Substitutions in an antibody Fv against a dinoflagellate SUI1 domain

The target is a SUI1 domain-containing protein from Dinophyceae, possibly represented here by just one of its domains.

Target sequence: MDFAGFEGGGGFDKSDADSNKVHIRMQQRNGRKSWTTVAGFPESVRLPKTGTVLAVDFDKILRALKKTFKTNGVLIKDAEHGSVIQLQGDIRKEVAEFLIEVTAIITKDKVMVHGA

Starting antibody Fv: VH: EVQLQESGPSLVKPSQTLSLTCSVTGDNPDIEAISWIRKFPGNKLEYMGYINLLDITAYHPSLKSRISITRDTSKNQHYLQLSSVTTEDTATYYCANRSLKYWGEGTLVTVSA VL: DIVLTQSPATLSVTPGDSVSLSCRASQSISDNLHWYQQKSHESPRLLIKYAYRLMSGIPSRFSGSGSGTDFTLSINSVETEDFGMYFCQQNVGQIYTFGGGTKLEIK

Predicted starting complex, target first:
Amino acid sequence: MDFAGFEGGGGFDKSDADSNKVHIRMQQRNGRKSWTTVAGFPESVRLPKTGTVLAVDFDKILRALKKTFKTNGVLIKDAEHGSVIQLQGDIRKEVAEFLIEVTAIITKDKVMVHGA
Amino acid sequence: EVQLQESGPSLVKPSQTLSLTCSVTGDNPDIEAISWIRKFPGNKLEYMGYINLLDITAYHPSLKSRISITRDTSKNQHYLQLSSVTTEDTATYYCANRSLKYWGEGTLVTVSA
Amino acid sequence: DIVLTQSPATLSVTPGDSVSLSCRASQSISDNLHWYQQKSHESPRLLIKYAYRLMSGIPSRFSGSGSGTDFTLSINSVETEDFGMYFCQQNVGQIYTFGGGTKLEIK
Repeated sequence: MDFAGFEGGGGFDKSDADSNKVHIRMQQRNGRKSWTTVAGFPESVRLPKTGTVLAVDFDKILRALKKTFKTNGVLIKDAEHGSVIQLQGDIRKEVAEFLIEVTAIITKDKVMVHGA
Repeated sequence: EVQLQESGPSLVKPSQTLSLTCSVTGDNPDIEAISWIRKFPGNKLEYMGYINLLDITAYHPSLKSRISITRDTSKNQHYLQLSSVTTEDTATYYCANRSLKYWGEGTLVTVSA
Repeated sequence: DIVLTQSPATLSVTPGDSVSLSCRASQSISDNLHWYQQKSHESPRLLIKYAYRLMSGIPSRFSGSGSGTDFTLSINSVETEDFGMYFCQQNVGQIYTFGGGTKLEIK
């Protein structure tokens, strides 16, 4: 799959399948606590006009999410899933809206909110 | 507590570059992506483009050859430049966050000889 | 390119009347439709997000409905502070578009 531009604000596109989507899930770890996870957010963006590849600053995104939702969170780097954002609580819909509107890198059609 | 305020000239001559500044204050991550919107005489609104927290931009197709949106995070300022203006660019210019919840007061820019 | 068509262009009403403002999209936009009020000499004010979500601080006499291509903003018992311009806006892509507006004015 060729490296392609992201129409809604750039993006890194590896295929035409669901692997090009951002997946937002709720996970329960110990029965009383839940976490929201964000997987598949673009690692880089190719600018359509210049072809320049800009790396996505996940630490900046994480800091903004933690401040917006007043919650704890971490960035997990996983060989299989890449950079995964993990936030305390079940805030799947709120996080999806933040990623679409505030980062402006992805569009709603590129986001899958599971179980909501 | 969130405040956005536009500043710049109120009068610009045709063929010049219109340059506006949006000063942003407030402790709210929802203002990390800033949009520019203009309202023409006759109440028509046009979304011009944005810059996000990663300095990625997108522009209205009709403006793409003439527009530049940039920012300076150390100053909490965002900048709009629109080159080769004509009288058809006369409008009230607004900055707003990406979700269009927080708006500046707007600044009228008249393009006239 | 998504075109939003608002109707009517002008509504003349007496305070206390209930009114509905229409916004129609040129293609389906699901619930990606938002409503703004703009009074004279003021900036736009977000009233309703995602077709029906009333923003904090907006009076409950405002409500929104619709999905796909046909959307309605309703005001139950119009008050004098409600007169002004109303715009719909879509956020499907990177570059948003607005409707042409409806002017709500005193009869």

The site includes a helical stretch from Lys60 to Thr68, another from Glu97 to Thr103, and the loop from Ala104 to Thr107 that leads to Lys108. Val45 and its neighbours lie alongside. Binder residues carry H: or L: for the heavy or light chain, target residues have no prefix, and numbering is sequential along each chain. Nothing here was measured: all structures and effects on binding come from computational prediction. Each candidate is built from the current lead and compared with it, beginning with the starting design.

Candidate 1. L:V92A is predicted to leave binding about the same. In CDR-L3, L:Val92 only grazes Thr107, and the smaller alanine does likewise, so the valine's extra methyl groups seem to add little. The starting design remains the current lead.

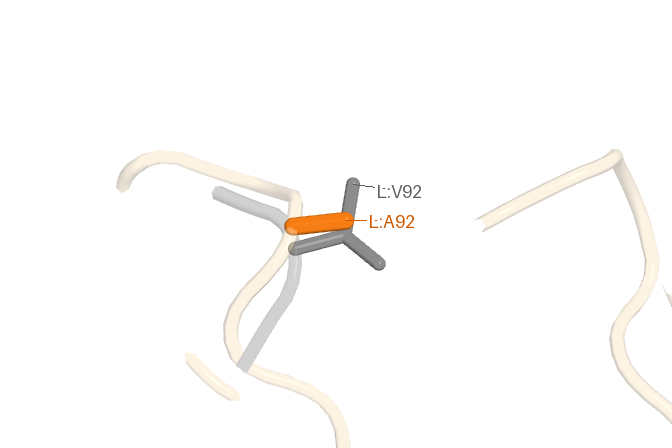
L:V92A, with no target residue near enough to draw; close-ups show the old side chain in gray, the new one in orange and target residues in blue. Dashes in these pictures mark polar contacts in a single prediction; the text counts only contacts that most of the models share.

Candidate 2. With H:D30R, H:A33K, H:L53D and H:R98E together, the predicted effect is strongly negative. The candidate cannot be placed reliably on the target, so only the old contacts guide us. H:Asp30 brushes Val102, H:Ala33 packs against it, H:Leu53 lies on Lys60 and Thr103, and H:Arg98 rests against Glu101 and Ala104. Putting charges at nonpolar contacts and an acid beside Glu101 could both be costly, but no single substitution can be blamed. The set is dropped.

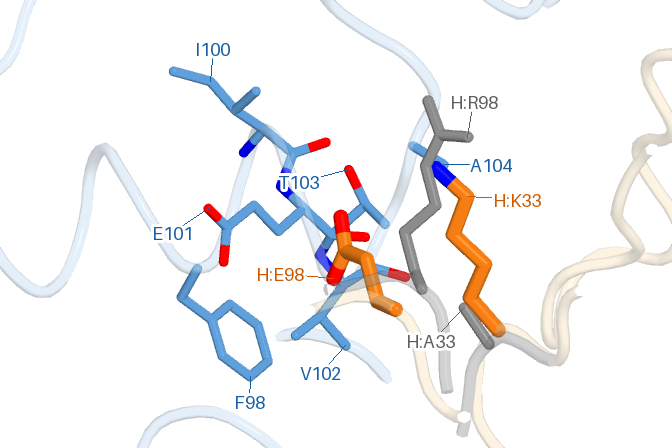
H:R98E and H:A33K laid onto the earlier design's pose, near target Glu101, Val102 and Ala104.

Candidate 3. The combination of H:D30E, H:N52K, L:K49Y and L:Y50K is predicted to impair binding severely. Again no trustworthy pose emerges. In the current lead, H:Asn52 hydrogen-bonds to the Thr103 backbone, while Glu101 takes a salt bridge from L:Lys49 and a hydrogen bond from L:Tyr50. H:Asp30 is only marginally involved. Disturbing several polar contacts at once may be the problem, and none of these substitutions is kept.

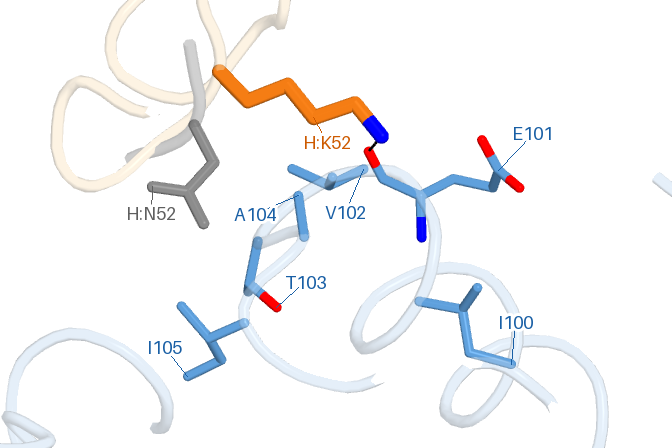
H:N52K with the target segment from Ile100 to Ile105.

Candidate 4. Carrying H:Y50T, H:L54I, L:D31S and L:Y50R, this candidate comes out far behind in the prediction. Its position on the target is too uncertain to interpret. The replaced residues span the site: H:Tyr50 meets Ala104, H:Leu54 sits on Val56 and Asp57, L:Asp31 pairs with Lys108, and L:Tyr50 contacts Glu97 and Glu101. Serine cannot form the aspartate's salt bridge, which may contribute, though the substitutions cannot be separated. The current lead stands.

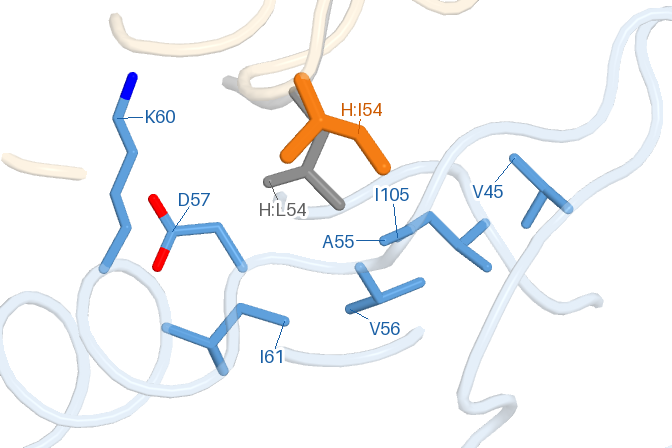
H:L54I beside target Val56, Asp57, Lys60 and Ile61.

Candidate 5. For H:Y50V, the predicted effect is neutral. In CDR-H2, H:Tyr50 packs against Ala104 and hydrogen-bonds to its backbone, and valine keeps only the packing. L:Gln94 now bonds to the backbones of Ala104 and Ile105, perhaps compensating. H:Lys64 also reaches Pro48, while H:Ser99 leaves Glu101. The tyrosine appears replaceable, but with no net gain it stays.

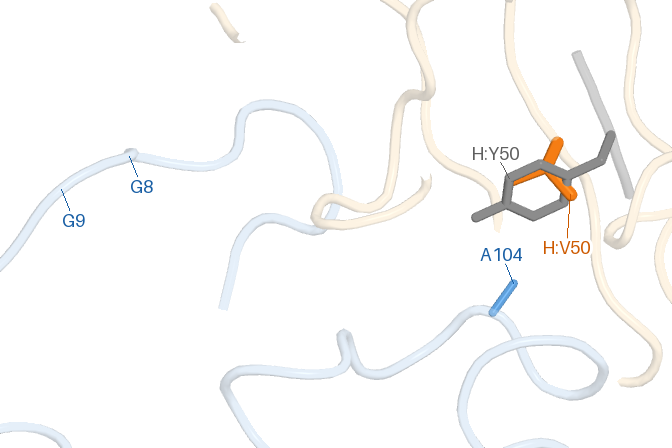
H:Y50V with target Ala104, Gly8 and Gly9.

Candidate 6. H:P29S, H:R98N, H:S99K and L:Y50H together come out level in the prediction. The pose shifts, and contacts are traded. H:Ser29 gives up the proline's packing on Ala64, Lys67 and Thr68, but H:Ile31 moves against Ala64, and H:Asp30 replaces H:Asp27 as the partner of Lys67. H:Asn98 and L:His50 largely let go of Glu101, while H:Lys99 forms a salt bridge with it. H:Tyr50 loses Ala104. Gains and losses seem to balance, and the set is not adopted.

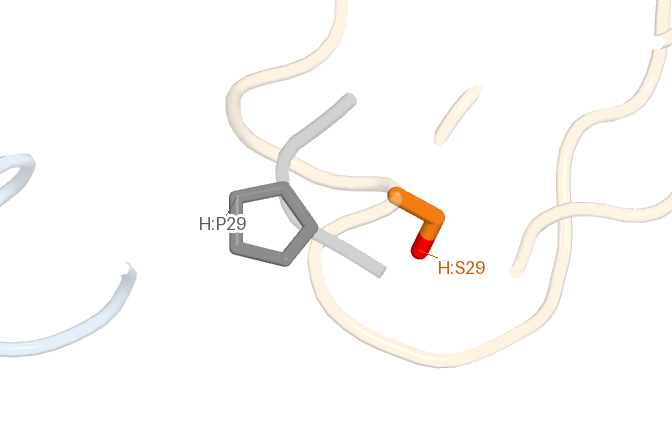
H:P29S with the old binder laid onto the new pose and no target residue close enough to draw.

Candidate 7. Combining H:P29I, H:N52Q, H:S99A and L:R53T is predicted to diminish binding. H:Gln52 preserves the hydrogen bond to the Thr103 backbone. However, H:Ile29 has no lasting contact, H:Ala99 only skims Glu101, and L:Thr53 lacks the arginine's salt bridge to Glu97. The bridges from H:Asp27 to Lys67 and from L:Lys49 to Glu101 also vanish, although H:Ile31 gains Ala64. Unlike in candidate 6, no new charge pairs replace the lost ones, a plausible reason for the decline. The candidate is discarded.

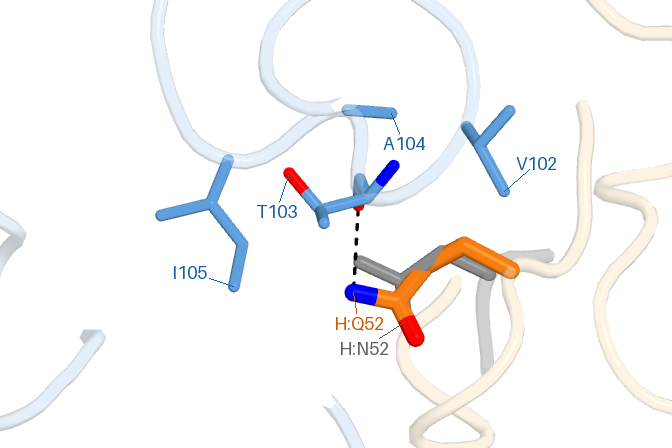
H:N52Q next to target Val102, Thr103, Ala104 and Ile105.

Candidate 8. H:Y50M makes no appreciable difference to predicted binding. Like valine, methionine packs on Ala104 without the tyrosine's hydrogen bond, and L:Gln94 again supplies a bond to that backbone. Nonpolar side chains of quite different shapes appear to serve here. The current lead keeps its tyrosine.

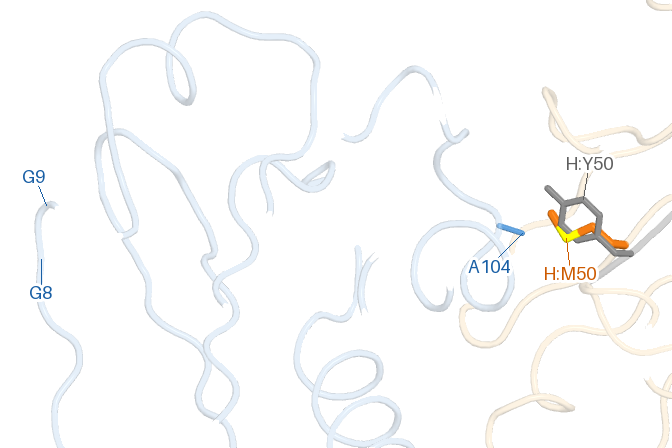
H:Y50M near target Ala104, Gly8 and Gly9.

Candidate 9. Predicted binding holds steady with H:I56L. Both isomers rest against Val45 and Ile105 from CDR-H2, suggesting that this hydrophobic patch is indifferent to where the side chain branches. Isoleucine is retained.

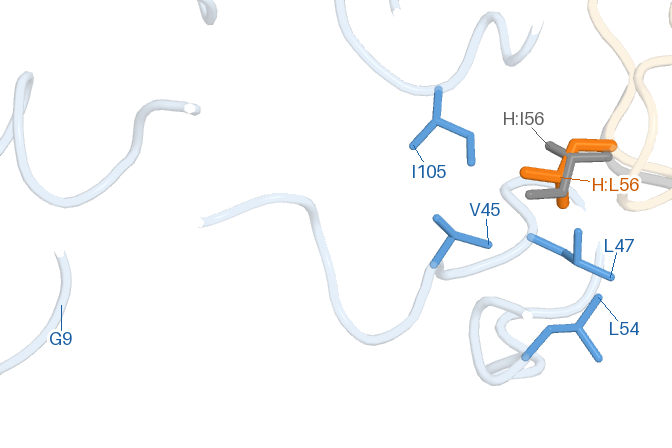
H:I56L among target Val45, Leu47, Leu54 and Ile105.

Candidate 10. The pair H:L53F and L:V92A is predicted to improve binding. In CDR-H2, H:Leu53 packs on Lys60 and Thr103 and hydrogen-bonds to Lys60 through its own backbone. Phenylalanine instead lies against Ile61, Thr103 and Ile105, where its broad ring probably covers more nonpolar surface. H:Pro29 loses Lys67 and Thr68, and H:Leu54 loses Val56. L:Ala92 makes no stable contact and was neutral alone, so phenylalanine is the likely source of the gain. Both substitutions enter the current lead.

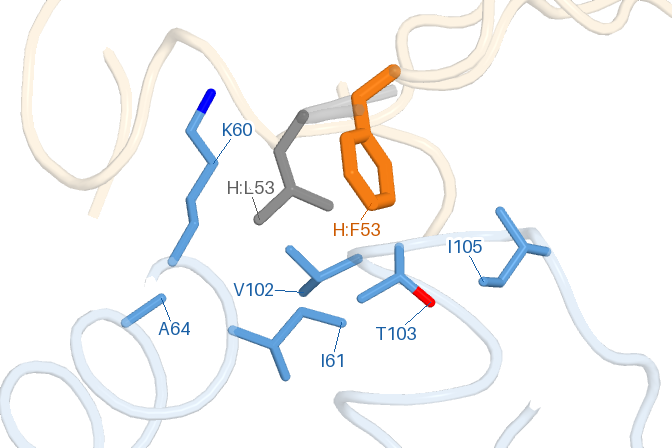
H:L53F surrounded by target Lys60, Ile61, Ala64, Val102, Thr103 and Ile105.

Candidate 11. With H:F53L and H:I56L, the predicted effect is negative. The pose shifts as H:Leu53 resumes its earlier contacts and Ile61 and Ile105 lose the ring. H:Pro29 regains Thr68 and H:Leu54 regains Val56. H:Leu56 keeps Val45 but not Leu47, which the isoleucine touches in the current lead. Since H:I56L was neutral earlier, the result supports the value of H:Phe53. Neither substitution is kept.

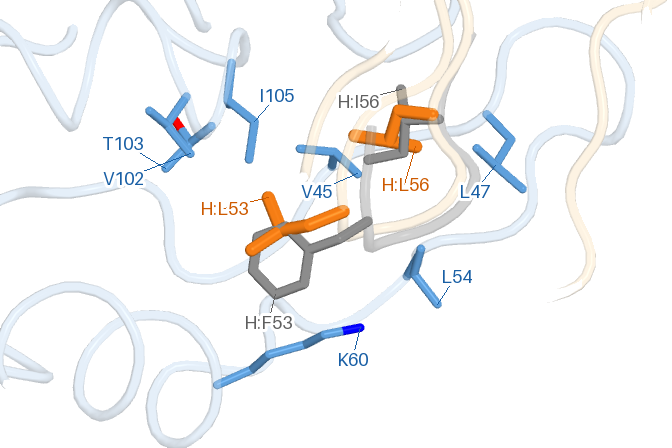
H:F53L and H:I56L with the old binder laid onto the new pose, near target Val45, Leu47, Lys60, Thr103 and Ile105.

Candidate 12. L:K49H is predicted neither to boost nor to diminish binding. The framework lysine forms a salt bridge with Glu101, whereas the shorter, mostly uncharged histidine makes only glancing contact with Glu97 and Glu101. This bridge on its own seems dispensable, perhaps because water competes for such charges. Lysine stays in the current lead.

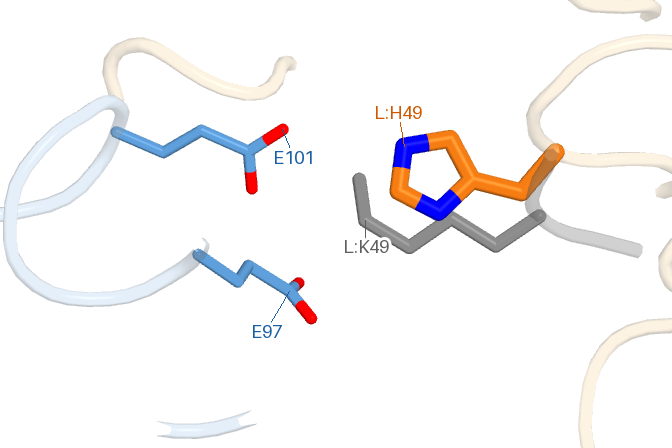
L:K49H facing target Glu97 and Glu101.

Candidate 13. L:G93E is predicted to boost binding greatly. The CDR-L3 glycine has no consistent contact, and glutamate merely brushes Thr107, so local contacts do not explain the gain. The new interactions arise in CDR-H1, where H:Asp30 forms a salt bridge with Lys67 while H:Asn28 and H:Ile31 pack against that lysine. Replacing a flexible glycine may alter how the whole Fv settles, but that is conjecture. This candidate becomes the current lead.

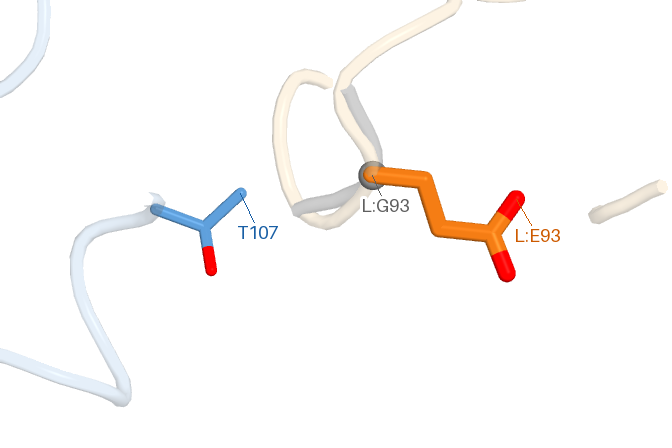
L:G93E beside target Thr107, with the old binder laid onto the new pose.

Candidate 14. H:A33F comes out far behind in the prediction. In CDR-H1, alanine sits against Val102, and phenylalanine touches Ala104 as well. New hydrogen bonds join H:Asn52 to the Val102 backbone and L:Tyr50 to Glu101. Yet H:Ile31 loses Lys67 and Phe98, and H:Asn52 no longer packs on Thr103. The ring probably crowds a tight spot and displaces its neighbours, so alanine stays.

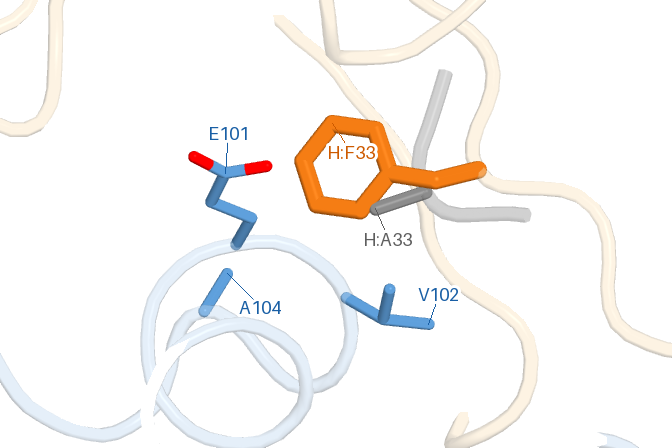
H:A33F against target Glu101, Val102 and Ala104.

Candidate 15. For H:E32G, H:I34W, L:N91S and L:Q94L together, the predicted effect is positive. L:Gln94 has only faint contacts with the loop around Ile105, whereas leucine packs against Ile106 and Thr107, a good match for a nonpolar side chain. H:Gly32 just reaches Val102, H:Trp34 stays off the target like the isoleucine before it, and L:Ser91 grazes Thr107 as asparagine did. H:Asn28 loses Lys67 and H:Ser99 loses Glu101. The leucine offers the most visible explanation, but no candidate isolates it. All four substitutions are carried forward.

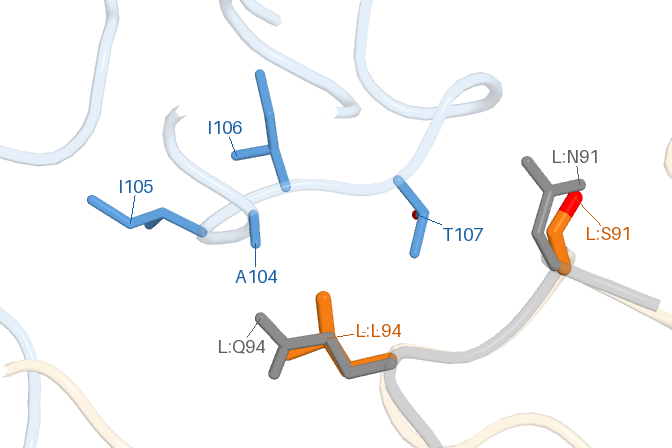
L:Q94L and L:N91S along target Ala104, Ile105, Ile106 and Thr107.

Candidate 15 is the best design overall and comes out far ahead of the start in the prediction, with a confidently modelled interface. It carries H:E32G, H:I34W, H:L53F, L:N91S, L:V92A, L:G93E and L:Q94L.

Final antibody Fv: VH: EVQLQESGPSLVKPSQTLSLTCSVTGDNPDIGAWSWIRKFPGNKLEYMGYINFLDITAYHPSLKSRISITRDTSKNQHYLQLSSVTTEDTATYYCANRSLKYWGEGTLVTVSA VL: DIVLTQSPATLSVTPGDSVSLSCRASQSISDNLHWYQQKSHESPRLLIKYAYRLMSGIPSRFSGSGSGTDFTLSINSVETEDFGMYFCQQSAELIYTFGGGTKLEIK

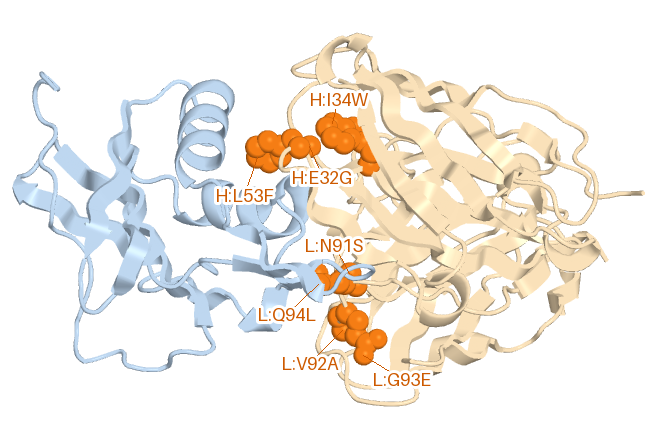
The final complex, with the target in pale blue, the binder in pale orange and side chains that differ from the start as orange spheres.

The predictions favor a binder that covers this target's nonpolar centre. At H:53 they prefer phenylalanine to leucine, and in the final model it lies against Lys60, Ile61, Ala64, Val102 and Thr103. Around it, aliphatic side chains put H:31 on Ala64 and Phe98, H:56 on Val45 and Ile105, and L:94 on Ile106 and Thr107. H:Asn52 supplies a hydrogen bond to the Thr103 backbone, while H:50 accepts tyrosine, valine or methionine against Ala104. Glutamate is strongly favored over glycine at L:93, for reasons that remain unclear.

Around this centre, the modelled interface pairs H:Asp30 with Lys67, L:Asp31 with Lys108, and L:Lys49 with Glu97 and Glu101, although that lysine can give way to histidine. The predictions argue against a bulky ring at H:33, against shedding several salt bridges without replacement, and against introducing several charges at once where the binder meets the target's nonpolar centre.